# Fitting an antibody Fv to glycine cleavage system H protein

A lysine-bearing loop flanked by small hydrophobic residues and glutamates poses an awkward problem: a binder has to cover the nonpolar surface while finding partners for the charges and exposed backbone. The target here was the glycine cleavage system H protein of Rhizobium etli. All structures and outcomes below came from prediction rather than measurement, and real binding may differ.

Target sequence: MLKFTAEHEWLELDGDVATVGITTYAVEQLGDLVFVELPEVGKSFSKNDDAATVESVKAASEVYCPLDGEITAVNDAIVADPSLINSDPQGAGWFFKLKLKNRADADGLLDEAAYKELIA

Starting Fv: VH: QVQLQESGPGLVKPSETLSLTCTVSGGSVSNNNWSWIRQPPGKGLEWIGYIYYLGITNYNPSLKSRVTISVDTAKNQFSLNLNSVTAADTAVYYCARLLNLFGRKKGGGIALDVWGQGTPVTVSS VL: DIVMTQSPLSLPVTPGEPASMSCRSSQSLRLVWGLLLLDWYLQKPGQSPQLLIYLGSNRFSGVSDRFSGSGSGTNFTLKISRVEAEDVGVYYCMQAYSDFYTFGPGTKVDIK

Structure prediction before any mutation:
Amino acid sequence: MLKFTAEHEWLELDGDVATVGITTYAVEQLGDLVFVELPEVGKSFSKNDDAATVESVKAASEVYCPLDGEITAVNDAIVADPSLINSDPQGAGWFFKLKLKNRADADGLLDEAAYKELIA
Amino acid sequence: QVQLQESGPGLVKPSETLSLTCTVSGGSVSNNNWSWIRQPPGKGLEWIGYIYYLGITNYNPSLKSRVTISVDTAKNQFSLNLNSVTAADTAVYYCARLLNLFGRKKGGGIALDVWGQGTPVTVSS
Amino acid sequence: DIVMTQSPLSLPVTPGEPASMSCRSSQSLRLVWGLLLLDWYLQKPGQSPQLLIYLGSNRFSGVSDRFSGSGSGTNFTLKISRVEAEDVGVYYCMQAYSDFYTFGPGTKVDIK
Repeated sequence: MLKFTAEHEWLELDGDVATVGITTYAVEQLGDLVFVELPEVGKSFSKNDDAATVESVKAASEVYCPLDGEITAVNDAIVADPSLINSDPQGAGWFFKLKLKNRADADGLLDEAAYKELIA
Repeated sequence: QVQLQESGPGLVKPSETLSLTCTVSGGSVSNNNWSWIRQPPGKGLEWIGYIYYLGITNYNPSLKSRVTISVDTAKNQFSLNLNSVTAADTAVYYCARLLNLFGRKKGGGIALDVWGQGTPVTVSS
Repeated sequence: DIVMTQSPLSLPVTPGEPASMSCRSSQSLRLVWGLLLLDWYLQKPGQSPQLLIYLGSNRFSGVSDRFSGSGSGTNFTLKISRVEAEDVGVYYCMQAYSDFYTFGPGTKVDIK
């Protein structure tokens, strides 16, 4: 199940674990990515805490933790090669996996149609 | 505190290559992003190009065919080469640091936050 | 190419009074998250440029709160609430939206 935030994060939900990244729209706006900093595995975050950082040659952004939870995995491949985010932002370009504190919190996030309307 | 100092010849003959070096102190050239800017006499600022720490370069399209920016990590320097100069290349040349600066809202953007003092270059026979 | 224009090109000022200048871009400088990729620099006489404002409205560290920037996609304003003698110089806007940066022509601020 795919969900989105107004801050241009995507979530792919599998049970109570969310895979999180930044949307194709945000990546296209940022341009070629050159730096990524990911959170430590095992760290807990509240919704909208700064979990990661992404940087391009024109702009940089925090990537918020989209929901309350604990980091269970990070994608070391995008730290080694941030351009993977440019080539596959909503697939191989994932940032971290989040074990949700409360799975039902995801029900309040945007679906794809609502997100497309937001960025229109 | 990062400080930048340009060096190189003040006089270059037409058709030759202008070579300038920027020495970085109070920081590492390797983990930062760098730019060259120039200012012809009595005129405004013109961006020449940048180099990012991964070797990614981008140049002003009007100069792209003649310009190279490179980094020398051993000397803690970055450099500008501008080929085939003419009188139109007479200017003060500045080196500067590029940095994504974060605002009070989410996100940051590029700015030139540290500048060298500038070095005048005259292209003349 | 993004063309940057500034007005006025020459701005005589009286110390103690406010001053205002504008910058326009040929296309929007607004990026995702509402980022306005427009910076302001001051070049004082005989000096190299110095950063004043980034992202349209954020003051750089050490810059007096007499300076403020504002703007929307293509129109940007720099204001000095109370001009001081040290504010003399040329003010440049710069767009950082495209792959190659463009400065405006500058607004020269002089004491009248």

HC and LC denote the antibody's heavy and light chains, each numbered sequentially. Every design was compared with its parent, the best design up to that point.

## CDR-H2 and CDR-L1

The first substitution was HC Y52->F in CDR-H2. The tyrosine lay against target V34 and V57 and hydrogen-bonded to E55 and the S56 backbone. The change appeared beneficial to predicted binding and was carried forward. Phenylalanine kept both valine contacts without the hydrogen bonds, suggesting that the ring mattered more than a hydroxyl that was costly to take out of water.

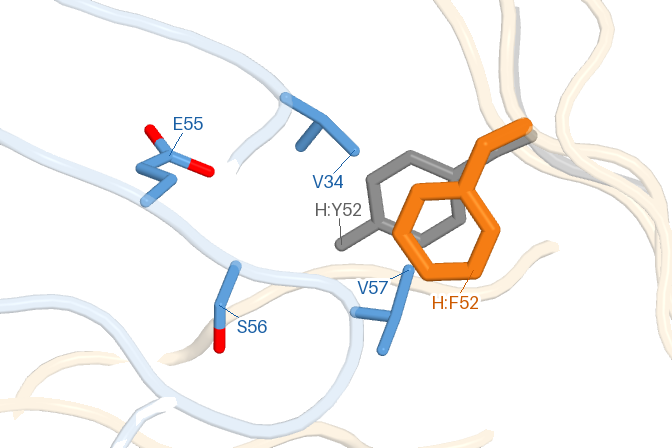
HC Y52->F beside target V34, E55, S56 and V57, with the old side chain gray, the new one orange and the target blue. Here and below, any dashes link polar atoms that lie close in one sampled model; the discussion ignores those that don't recur across predictions.

Next came LC V32->I with LC L35->A, both in CDR-L1. The valine touched target H8, Y25 and Q29, with a backbone hydrogen bond to Q29, while the leucine grazed A59 and A60. In silico, the pair looked like a large downgrade and was dropped. Isoleucine added A26 but lost the hydrogen bond, and alanine made no lasting contact. This design could not separate their effects.

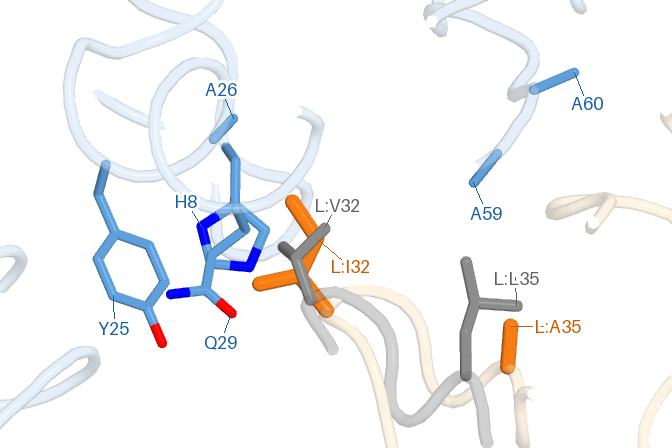
LC V32->I and L35->A with target H8, Y25, A26, Q29, A59 and A60.

LC R30->E reversed the charge of a CDR-L1 residue that had no persistent target contact. With it in place, predicted binding was about the same, and the parent stayed. Glutamate made no lasting contact either, so the charge probably sat too far away to matter.

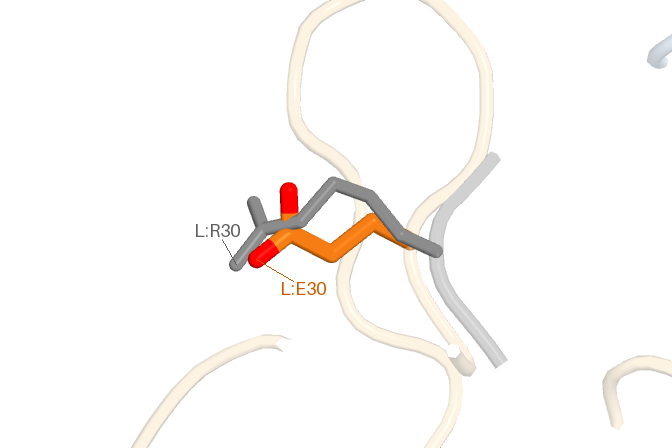
LC R30->E, with no target residue near enough to draw.

HC Y50->R replaced a CDR-H2 ring that only brushed target V57. The modelled hold loosened, and the substitution was set aside. Arginine hydrogen-bonded to the V57 backbone, but LC Y101 lost its own bond there. The exchange may have gained little while putting a charge beside a hydrophobic side chain.

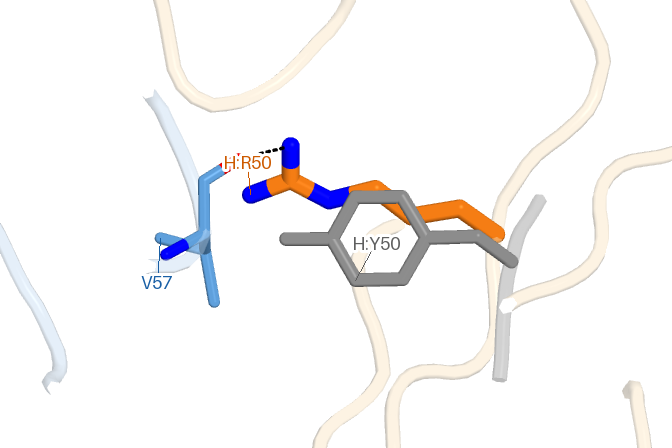
HC Y50->R beside target V57.

## The target's strand and neighboring helix

HC F102->P removed a CDR-H3 ring resting on target A60, S61 and E62. The prediction, in short, was no real change, so phenylalanine stayed. Proline made no sustained contact, implying that the ring's packing contributed little.

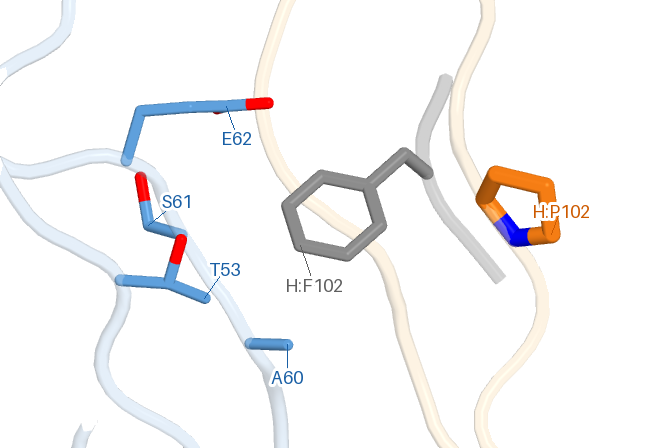
HC F102->P near target T53, A60, S61 and E62.

LC L35->I altered the leucine that grazed target A59 and A60. It appeared to improve computed binding and joined the parent. Isoleucine touched the same alanines just as lightly, so its own contacts did not explain the gain. Its branching may have helped seat CDR-L1, where LC V32 regained contact with target A26.

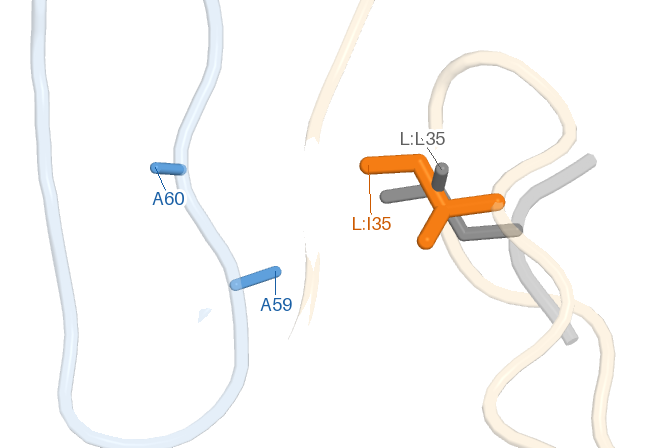
LC L35->I beside target A59 and A60.

LC V32->S put a small polar residue where valine met target H8, Y25, A26 and Q29. This appeared severely detrimental to predicted binding and was rejected. No reliable bound arrangement emerged, leaving no contacts to interpret, but the helix face plausibly needed a nonpolar partner.

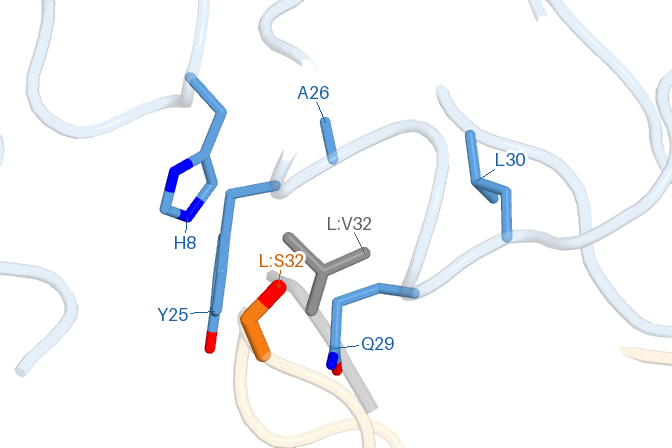
LC V32->S with target H8, Y25, A26, Q29 and L30.

## CDR-H3 and its light-chain neighbors

HC G108->N was paired with LC L37->A. The CDR-H3 glycine made a backbone-to-backbone hydrogen bond with target A60, and the CDR-L1 leucine lightly touched K58. Computationally, this was a major step down, and neither was kept. Asparagine lost the bond and merely skimmed K58, A59 and A60, while alanine lost steady contact. Crowding of the strand or loss of the leucine's support could have been responsible.

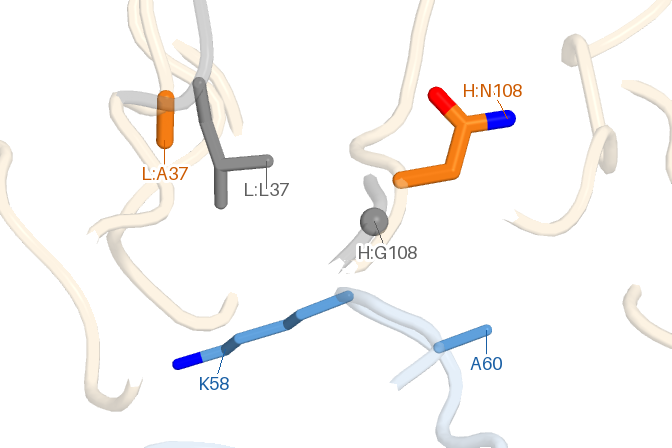
HC G108->N and LC L37->A near target K58 and A60.

HC G107->L enlarged the adjacent glycine, whose backbone hydrogen-bonded to target E62. Predicted binding was weaker than the parent's, so glycine remained. Leucine packed against S61, but the E62 bond disappeared, as though the side chain had displaced the loop.

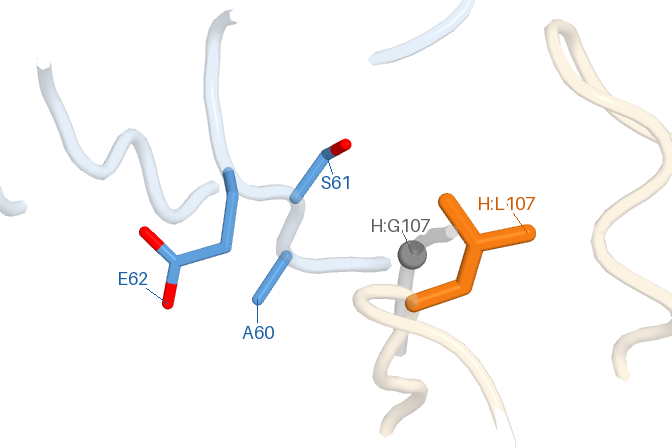
HC G107->L beside target A60, S61 and E62.

The following design combined HC K106->R with LC V32->I. The CDR-H3 lysine formed salt bridges with target E7 and E9 and lay against E62 and Y64. The valine contacted H8, Y25, A26 and Q29, its backbone bonding to Q29. With both substitutions present, the modelled hold tightened, and this became the parent.

Arginine gave up E9, kept the other contacts, and added hydrogen bonds to S61 and the E62 backbone, as suits a guanidinium group with several donors. Isoleucine again lost the Q29 bond but now reached L30. Neither could be credited alone, although isoleucine's acceptance here cast suspicion on LC L35->A in the earlier pair.

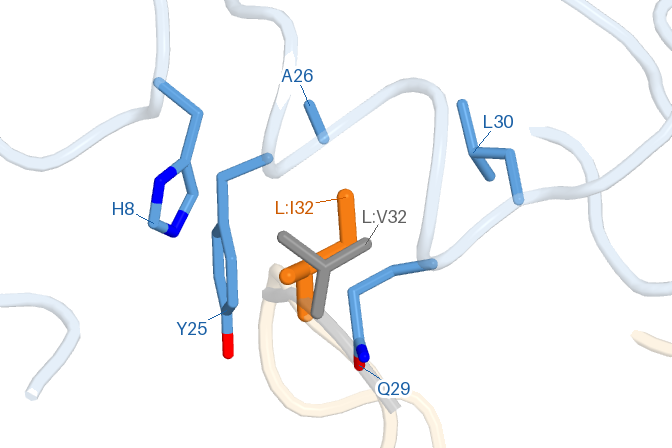
LC V32->I with target H8, Y25, A26, Q29 and L30.

## Around target K58

LC Y97->W enlarged a CDR-L3 residue whose backbone hydrogen-bonded to target K58. The likely result was unchanged binding in the model, and tyrosine was retained. Tryptophan made the same bond, which presumably depended little on the ring attached.

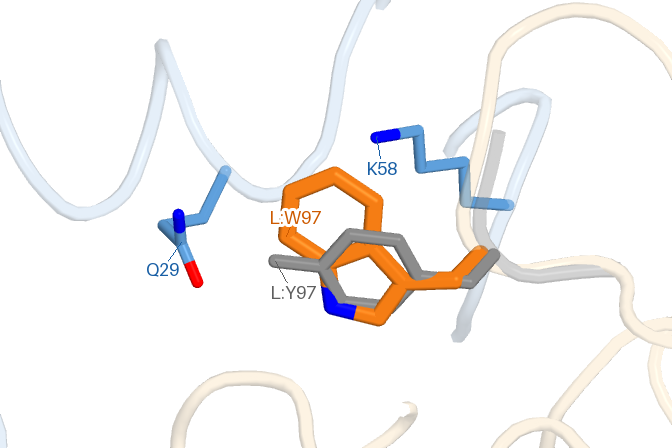
LC Y97->W near target Q29 and K58.

LC L37->D placed an acid where leucine brushed target K58. It appeared to impair predicted binding and was discarded. Aspartate only grazed K58 and A59. LC D99 gained a salt bridge to K58, but HC I110 lost its backbone bond to that lysine. Together with the earlier alanine pair, this suggested that leucine helped support the surrounding loops.

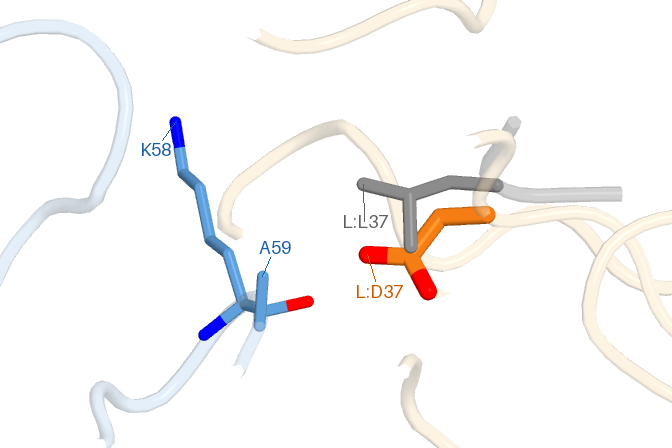
LC L37->D beside target K58 and A59.

## Heavy-chain contacts along the strands

HC L54->V came with HC G108->Y. The CDR-H2 leucine rested on target V34, and the glycine bonded to the A60 backbone. The combination appeared detrimental in the prediction and was not kept. Valine still touched V34, and tyrosine preserved the backbone bond while packing on A60. However, HC Y53 lost its bond to the V34 backbone, and HC N100 its bond to the S56 backbone. Either substitution might have shifted the loops.

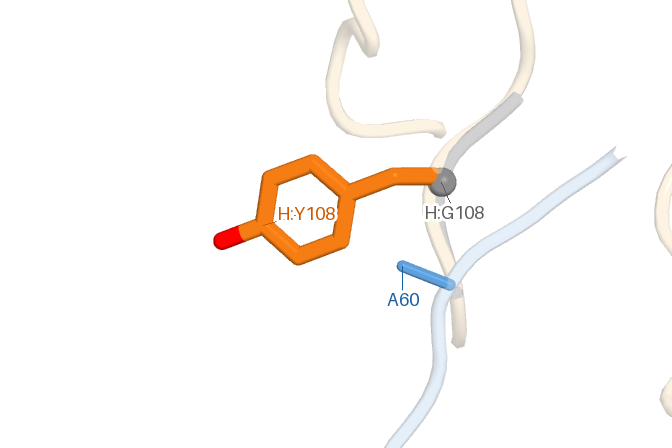
HC G108->Y beside target A60.

HC G109->F added a ring to a CDR-H3 position that just touched target K58 and A59. In silico it looked far worse, and the parent stood. Phenylalanine only brushed A60, while HC N100 lost its bonds to the S56 and A59 backbone. The bulk probably pushed that asparagine out of place.

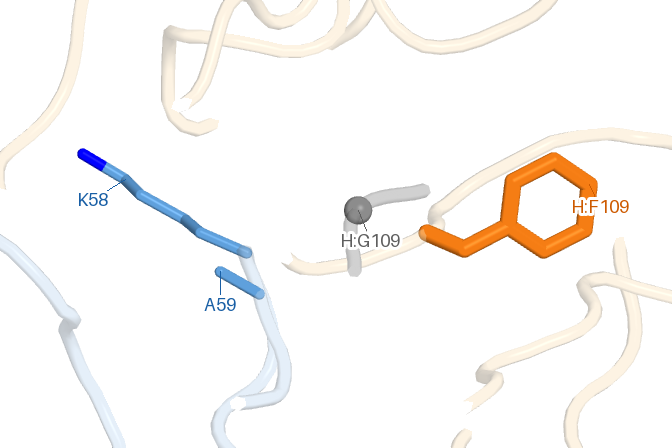
HC G109->F near target K58 and A59.

HC R106->Y replaced the arginine that paired with target E7, hydrogen-bonded to S61 and the E62 backbone, and lay against E62 and Y64. Predicted binding was much weaker, so arginine stayed. Tyrosine kept only the packing, and HC G107 lost its E62 bond. Lysine and arginine had both paired with E7, pointing to a need for positive charge.

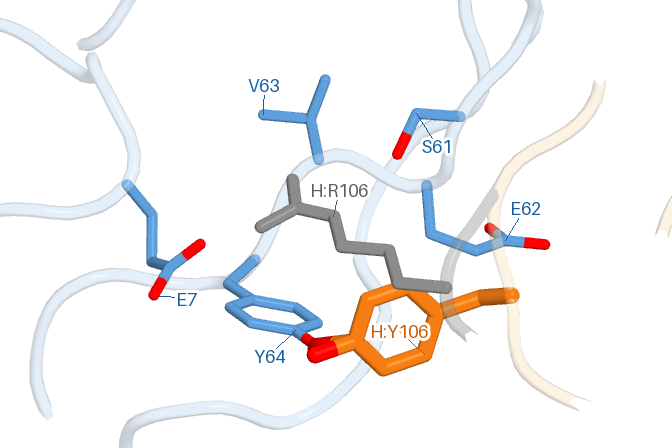
HC R106->Y with target E7, S61, E62, V63 and Y64.

## The assembled interface

The best design carried HC Y52->F, HC K106->R, LC V32->I and LC L35->I. Its interface was modelled with confidence, and its predicted binding was far better than that of the starting Fv.

Final Fv: VH: QVQLQESGPGLVKPSETLSLTCTVSGGSVSNNNWSWIRQPPGKGLEWIGYIFYLGITNYNPSLKSRVTISVDTAKNQFSLNLNSVTAADTAVYYCARLLNLFGRKRGGGIALDVWGQGTPVTVSS VL: DIVMTQSPLSLPVTPGEPASMSCRSSQSLRLIWGILLLDWYLQKPGQSPQLLIYLGSNRFSGVSDRFSGSGSGTNFTLKISRVEAEDVGVYYCMQAYSDFYTFGPGTKVDIK

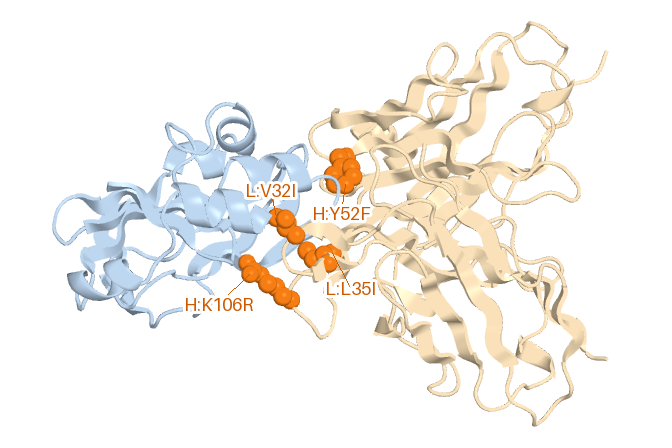
The final complex, with the target pale blue, the binder pale orange and side chains differing from the start as orange spheres.

## What this target wants

The predictions favored nonpolar side chains on two patches: phenylalanine at HC 52 against target V34 and V57, and valine or isoleucine at LC 32 against the helix, beside LC W33. They also favored isoleucine at LC 35, leucine at LC 37 and a positive side chain at HC 106 facing target E7.

Along target S56 to E62, the preferred designs relied on backbone hydrogen bonds involving HC N100, G107, G108 and I110. The predictions favored keeping HC 107 and 109 as glycine, and probably HC 108, which was only changed in pairs. They disfavored serine at LC 32, tyrosine at HC 106, and charges introduced at HC 50 or LC 37, while LC 30, LC 97 and HC 102 each tolerated the one substitution tried.